# Substitutions in a nanobody against a Nevskiaceae protease

A loop glutamate, held between a lysine and a threonine of the starting nanobody, was the most distinctive residue of this site on an ATP-dependent zinc protease from Nevskiaceae. All structures and binding effects here are model predictions, and experiments might show otherwise.

Target sequence, possibly a single domain: MVLPALGWREWVSLPGLGIRQIKAKVDTGARTSAIHAVRIERPSPKRVRFAVRPLQKSTEEIWCEAELIDERWVSDSGGHRELRPVIHTPLILGPHRWQIEVTLTARDNMLFRMLLGRTALEDRYVVDPAASFLMGKRK

Starting nanobody: QVQLVESGGGLVRTGGSLRLSCAASGSSSDFANFKWYRQAPGLQREWIATIQPYGYVSYASSVEGRFTGSRENEETVYLYLNNLEPEDTAVYYCEVFGALTVDVYWGQGTQVTVSS

Computed backbone of the complex, before any changes:
């Protein structure tokens, strides 16, 4: 069986969040995917509302709302822990569409607004660390 | 299929106002975000506003305070252009994102010309 390859970074869509394109880093060091949110709000115990700046060279903010599935402690590579909201949302990567679990982080990653963790990728892709945008270019 | 039609452009004097509209139609009414862009002669296309389904609007700094976006319904948005200056002269384009199809649809544009 041959799995398709991803580059170390890819353009993805998050249609349930109204995000047409966001650049994602493939992060095999992380179990769960993450989205950087510039603001995170809890309008109710079961809902989270958050703003994303999907494009690094744009000031455009997209406000999203989703059901809060969980809150989870997540450790970074430096050992710091952050309590993050967790949501489920559809991901589109190339021709493929499936549900992923995503944490929302307030911690800024200036180069990437989204990280794809192992749970999004396992049994679906292999990663080519020397390639970029194998599943399609920015539209 | 999906069709977008911009309208409301025209010639206006400095300090004047216009209302642009964008109407989407087609086999799907699951339209998420509408966006307004403009392109002046010899310049790159510029994002100016994003209008979300529940009325949130974000603006480029170049137009914030002068332009106001609004959403009438799932298929129609407006852009109110106030205190227009010659540098606002451009073709204004509407874009809509179809949440189900993940397709982007564009209109043909409407010309705005601001005279001294």
């Amino acid at each position: 069986m041959v799995l398709p390859a991803l580059g170390w970074r890819e353009w993805v869509s998050l249609p349930g969040l109204g995000i047409r394109q966001i650049k994602a880093k493939v992060d095999t060091g992380a179990r769960t995917s993450a989205i950087h949110a510039v603001r995170i709000e809890r309008p109710s115990p079961k809902r989270v509302r958050f703003a994303v700046r999907p494009l690094q060279k744009s000031t455009e903010e997209i406000w999203c709302e989703a059901e809060l599935i969980d809150e989870r402690w997540v450790s970074d590579s430096g050992g710091h822990r952050e309590l993050r909201p967790v949501i489920h949302t559809p991901l589109i990567l190339g021709p493929h569409r499936w549900q992923i679990e995503v944490t929302l982080t307030a911690r800024d990653n200036m180069l990437f607004r989204m990280l794809l963790g192992r749970t999004a990728l396992e049994d679906r892709y292999v990663v080519d660390p020397a390639a970029s945008f194998l599943m399609g270019k920015r539209k | 299929q999906v069709q977008l039609v911009e309208s409301g452009g025209g010639l206006v004097r400095t300090g004047g106002s216009l209302r642009l509209s964008c109407a989407a139609s087609g086999s799907s009414s699951d339209f998420a975000n509408f966006k307004w862009y403009r392109q002046a002669p010899g310049l790159q296309r510029e994002w100016i506003a994003t209008i979300q389904p529940y009325g949130y609007v974000s603006y480029a700094s170049s137009v914030e305070g002068r332009f106001t976006g609004s959403r009438e319904n799932e298929e129609t948005v407006y852009l109110y252009l106030n205190n227009l200056e010659p540098e606002d002269t451009a073709v204004y384009y509407c874009e809509v994102f179809g949440a189900l199809t993940v397709d982007v649809y564009w209109g043909q544009g409407t010309q705005v010309t601001v005279s001294s």

Numbering runs sequentially along each chain, without an antibody scheme. The glutamate was the target's Glu60, and its partners were the binder's Lys35 and Thr50. Each trial modified the binder and was compared with the current lead, initially the starting design.

## Trial 1

Serine 58 in CDR2, which hydrogen-bonded to the backbone of the target's Glu61, was changed to leucine. The predicted direction of binding was steeply downward. The variant could not be placed reliably on the target. Leucine has no hydroxyl for that bond and may also have been too bulky.

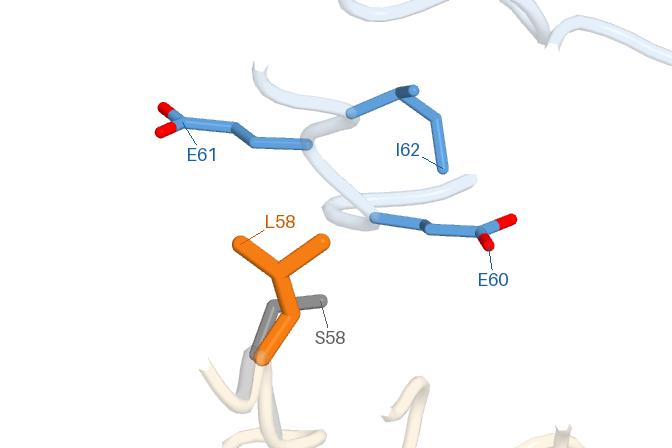
Serine 58 to leucine, overlaid on the earlier pose near target Glu60, Glu61 and Ile62, with the old side chain gray, the new one orange and target residues blue. Dashes in these pictures mark polar contacts in a single prediction; a bond that most other predictions lack is treated as absent in the text.

## Trial 2

Valine 102 in CDR3, resting against the target's Pro15 and Ile92, became threonine. This form was predicted to grip the target about as tightly, and the lead stood. Threonine kept the same neighbours, probably because it shares valine's branched shape.

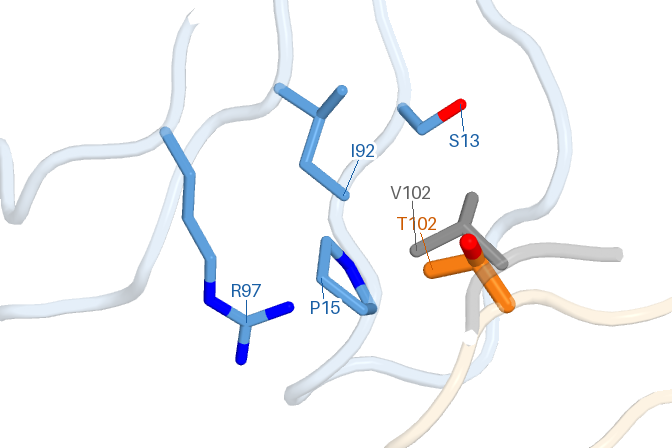
Valine 102 to threonine, with target Ser13, Pro15, Ile92 and Arg97.

## Trial 3

Three substitutions came together: asparagine 33 to tryptophan in CDR1, and phenylalanine 97 to asparagine and leucine 100 to tryptophan in CDR3. Asn33 had hydrogen-bonded to the target's Gly18 backbone, Phe97 had covered the target's Pro15, Gly18, Ile19 and Arg20, and the Leu100 backbone had bonded to the target's Arg97.

Following these changes, predicted binding was greatly reduced, and no convincing complex emerged. Losing the broad aromatic surface is a plausible cause, though either tryptophan could have contributed.

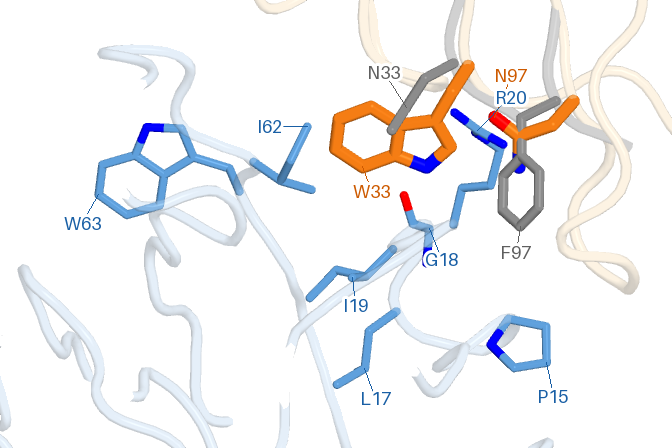
Asparagine 33 to tryptophan and phenylalanine 97 to asparagine, overlaid on the earlier pose near target Pro15, Gly18, Ile19 and Arg20.

## Trial 4

Valine 102, beside the target's Pro15 and Ile92, was changed to tryptophan. The variant roughly kept its predicted affinity and was not adopted. The indole also reached the target's Ser13 and Arg20, and the backbone of binder Tyr59 gained a hydrogen bond to target Thr59. The extra contact brought no clear benefit, perhaps because accommodating the ring carried its own cost.

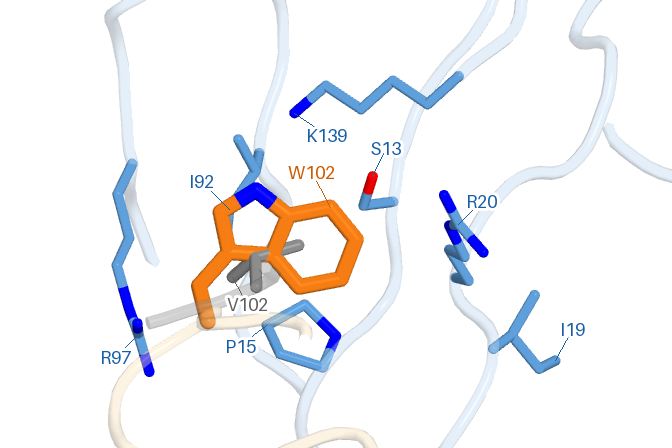
Valine 102 to tryptophan, with target Ser13, Pro15, Arg20 and Ile92.

## Trial 5

This trial combined lysine 35 to tyrosine, tyrosine 59 to glutamine and phenylalanine 97 to aspartate. Lys35 in CDR1 had formed a salt bridge with target Glu60, Tyr59 in CDR2 had grazed target Thr59, and Phe97 had lain across target Pro15 and Gly18 to Arg20.

Modelled binding went sharply downward, leaving the pose uncertain. Removing the glutamate's charge partner and putting a carboxylate on a largely nonpolar patch could both be costly, but their effects could not be separated.

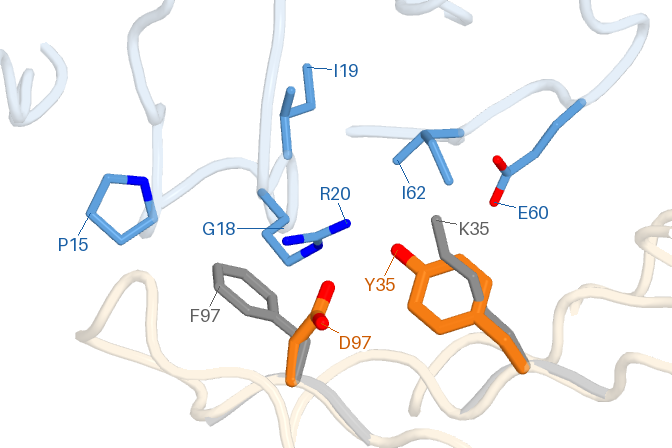
Phenylalanine 97 to aspartate and lysine 35 to tyrosine, overlaid on the earlier pose near target Pro15, Gly18, Arg20 and Glu60.

## Trial 6

Serine 58, hydrogen-bonded to the target's Glu61 backbone, became glutamate. This form was predicted to grip less tightly, and its placement was unreliable. Repulsion from the target's Glu60 and Glu61 was possible, but neutral leucine had also fared poorly, suggesting that size or the lost hydroxyl mattered.

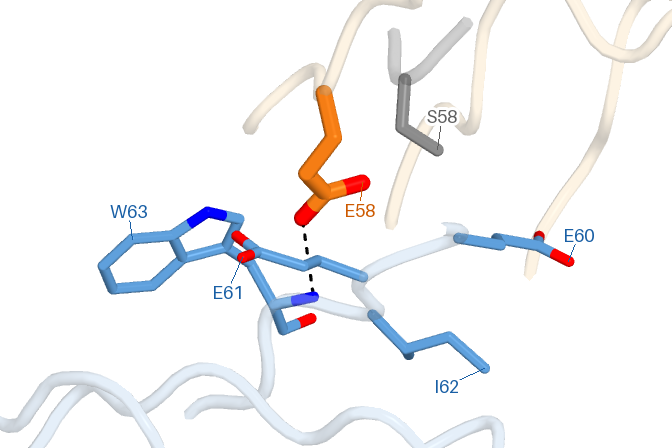
Serine 58 to glutamate, with target Glu60, Glu61, Ile62 and Trp63.

## Trial 7

Valine 102 was changed to glycine, removing the side chain that lay against the target's Pro15 and Ile92. Following this substitution, predicted binding was greatly enhanced, and the variant became the current lead.

Glycine only brushed those residues, but contacts appeared elsewhere: binder Tyr56 met target Glu61, binder Glu95 met target Arg20, and the binder's Tyr59 backbone bonded to target Thr59. Glycine may have let CDR3 adopt a shape that valine, threonine and tryptophan disfavored, seating the whole nanobody better.

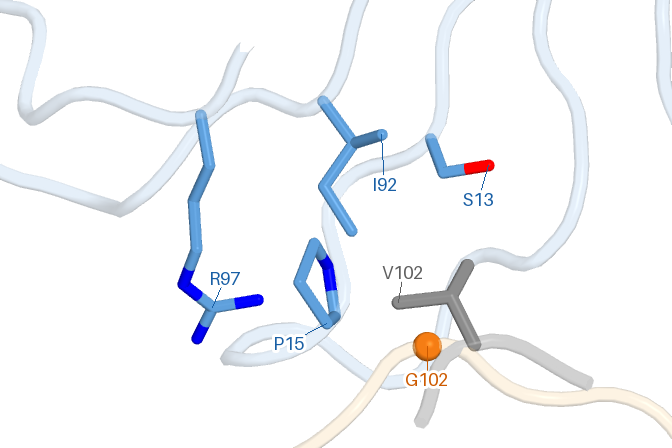
Valine 102 to glycine, with target Ser13, Pro15, Ile92 and Arg97.

## Trial 8

Alanine 99 in CDR3, in light contact with the target's Pro15 and Gly16, became methionine. The variant gained predicted affinity and took over as the current lead, retaining Gly102. Methionine lay against the target's Gly16. A glycine leaves the helix backbone exposed, and a long, flexible side chain could probably cover it better than alanine.

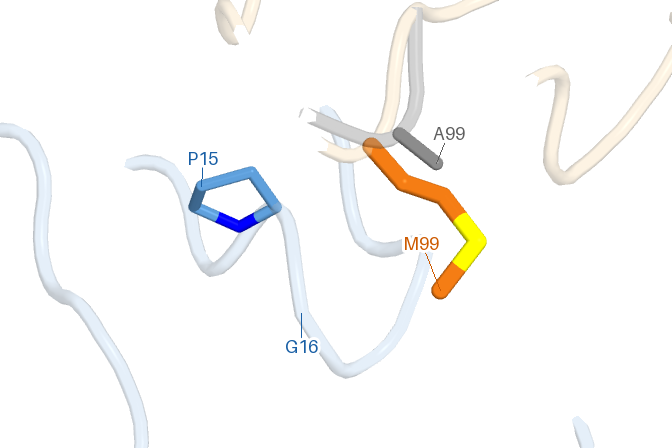
Alanine 99 to methionine, with target Pro15 and Gly16.

## Trial 9

Glycine 102, which skimmed the target's Pro15, Ile92 and Arg97, was changed to phenylalanine. The computed effect on binding was strongly downward. The new ring contacted the target's Ser13, Ile92 and Lys139, while binder Phe97 lost its hold on target Pro15, Gly18 and Ile19. Restoring a side chain apparently undid the seating that glycine allowed, trading central contacts for peripheral ones.

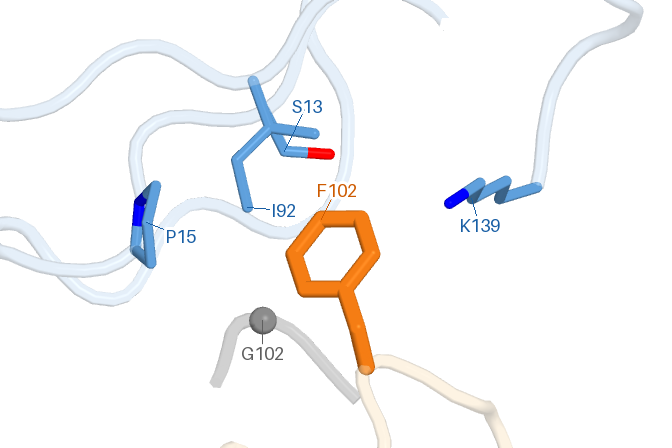
Glycine 102 to phenylalanine, with target Ser13, Pro15, Ile92 and Lys139.

## Trial 10

Here the substitutions were proline 53 to arginine, methionine 99 to alanine and leucine 100 to aspartate. Pro53 in CDR2 had no persistent target contact, Met99 had rested on target Gly16, and the Leu100 backbone had bonded to target Arg97.

This form was expected to grip less tightly and was set aside. Arg53 found no steady partner, and Asp100 only grazed target Arg97. Ala99 took over the backbone bond to that arginine and contacted target Pro15, while the binder's Gly102 backbone bonded to target Lys139. Losing methionine would fit trial 8, though the other substitutions may have shared the cost.

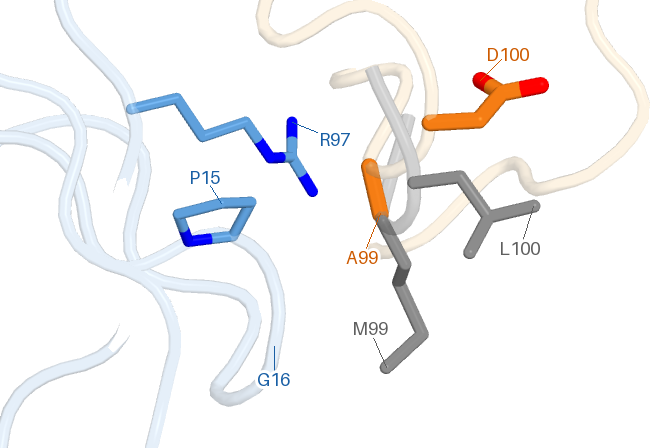
Methionine 99 to alanine and leucine 100 to aspartate, with target Pro15, Gly16 and Arg97.

## Trial 11

Serine 58, by now only lightly touching the target's Thr59, Glu60 and Glu61, became methionine. Following this substitution, modelled binding was much reduced, with no dependable pose. Even a flexible side chain was poorly tolerated, which suggested limited room beside the target's loop.

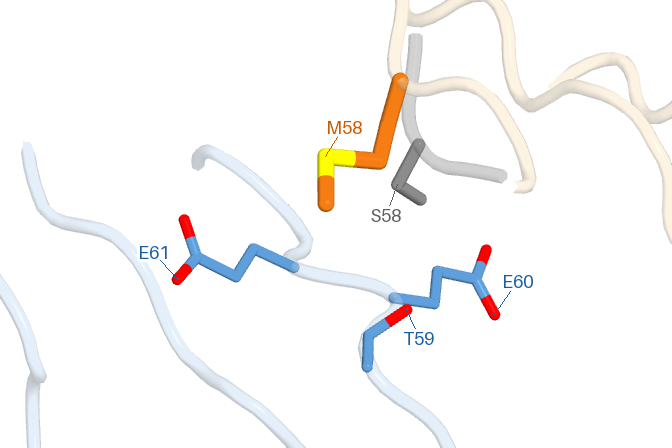
Serine 58 to methionine, with target Thr59, Glu60 and Glu61.

## Trial 12

Serine 58, at the edge of the target's Thr59 to Glu61 stretch, was changed to arginine. The variant lost a great deal of predicted affinity and had no well-defined placement. A charge complementary to the target's glutamates did not help. Nonpolar, acidic and basic replacements had all done worse, making their greater size the simplest shared explanation.

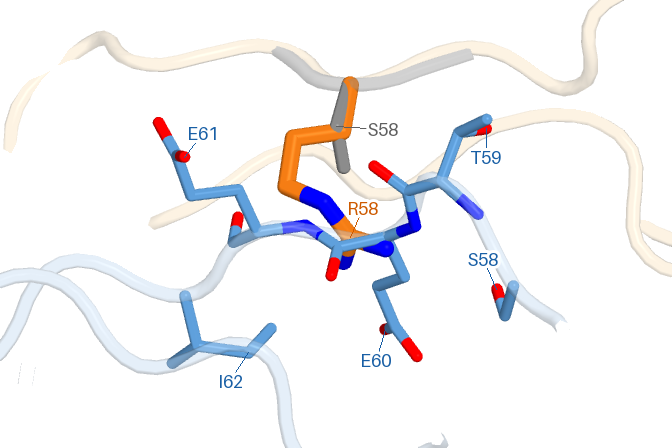
Serine 58 to arginine, overlaid on the earlier pose near target Thr59, Glu60 and Glu61.

## Trial 13

This trial joined aspartate 30 to serine, asparagine 33 to valine and leucine 100 to aspartate. Asp30 in CDR1 had no lasting target contact, Asn33 had bonded to the target's Gly18 backbone, and the Leu100 backbone had bonded to target Arg97. Predicted binding moved upward, and all three substitutions entered the current lead.

Ser30 stayed clear of the target, Val33 settled against target Gly18, and Asp100 kept the backbone bond. Binder Met99 shifted from target Gly16 to Gly18, while binder Trp47 and Tyr59 released target Thr59. Nonpolar cover over the target's Gly18 may have helped, as may an acid near its Arg97. No substitution was isolated, however, and Asp100 had also appeared in the weaker prediction of trial 10.

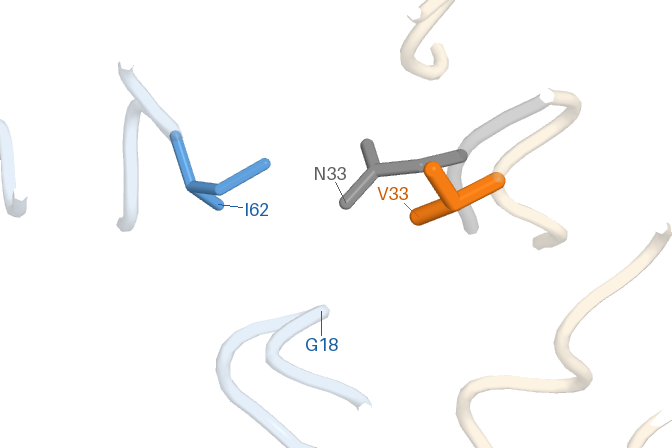
Asparagine 33 to valine, with target Gly18 and Ile62.

## Trial 14

Methionine 99, now lying against the target's Gly18, became threonine. This form was predicted to grip less tightly, so methionine stayed. Threonine made only glancing contact with the target's Pro15, Gly16, Gly18 and Arg97. Like alanine, it probably lacked the reach to cover the glycines.

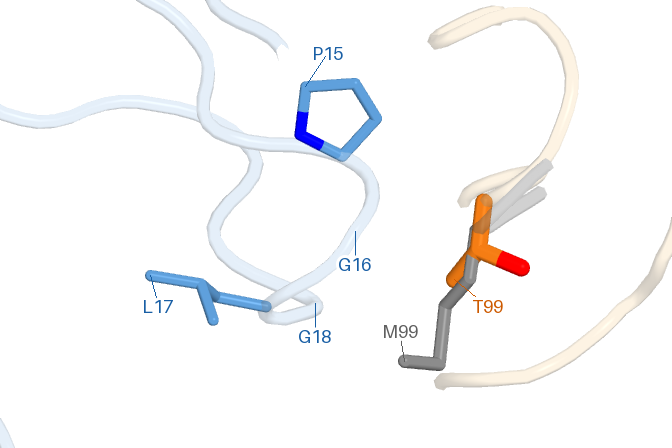
Methionine 99 to threonine, with target Pro15, Gly16, Leu17 and Gly18.

## Trial 15

The substitutions were threonine 50 to valine and tyrosine 56 to arginine in CDR2, and valine 104 to proline in CDR3. Thr50 and Tyr56 had combined packing with hydrogen bonds, to target Glu60 and Trp63 respectively, and Val104 had leaned on target Arg20.

Following these changes, computed binding was severely reduced, and the pose became uncertain. Valine lacks the hydroxyl, arginine lacks the aromatic ring and proline constrains the backbone, so any of them might have been responsible.

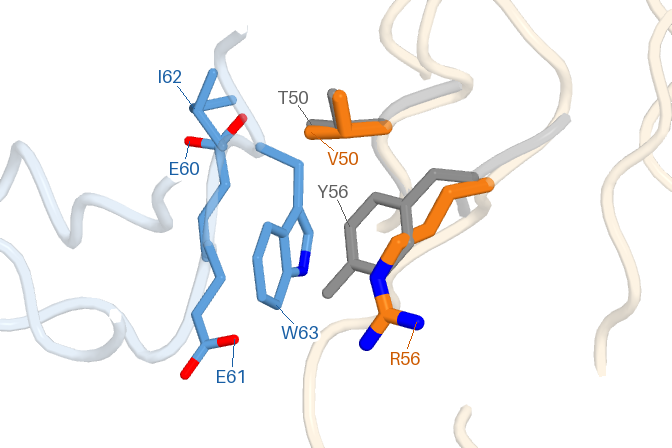
Tyrosine 56 to arginine and threonine 50 to valine, overlaid on the earlier pose near target Glu60, Glu61, Ile62 and Trp63.

## The resulting design

The best design came from trial 13 and differed from the start at Ser30, Val33, Met99, Asp100 and Gly102. It was predicted to bind far better than the starting nanobody, with a confidently modelled interface.

Final sequence: QVQLVESGGGLVRTGGSLRLSCAASGSSSSFAVFKWYRQAPGLQREWIATIQPYGYVSYASSVEGRFTGSRENEETVYLYLNNLEPEDTAVYYCEVFGMDTGDVYWGQGTQVTVSS

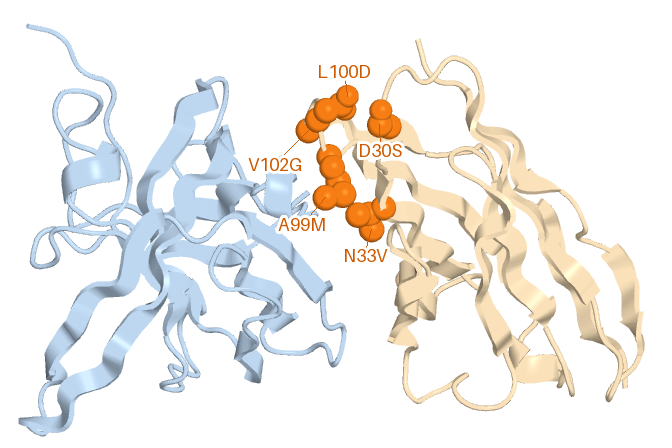
The whole final complex, with the target pale blue, the binder pale orange and the side chains that differ from the start as orange spheres.

## What the target wants from a binder

Around the target's Glu60, the predictions favor the binder's Lys35 for a salt bridge, Thr50 for a hydrogen bond and Trp47 for packing. Binder Gln52 and Tyr56 continue the interface along the target's Ile62 and Trp63 strand.

Over the target's Pro15 to Arg20, they favor nonpolar cover from the binder: an aromatic at 97, a long, flexible side chain at 99, and valines at 33 and 104. Binder Glu95 pairs with target Arg20, perhaps offsetting the nearby like charge of binder Lys35, and the backbones of binder Asp100 and Thr101 hold target Arg97. Most of these assignments rest on modelled contacts or combined substitutions.

The firmest preferences come from single substitutions in the binder: serine at 58, methionine at 99 and glycine at 102. The predictions argue against enlarging 58, shortening 99 or restoring a side chain at 102, even when it offers more contact with the target.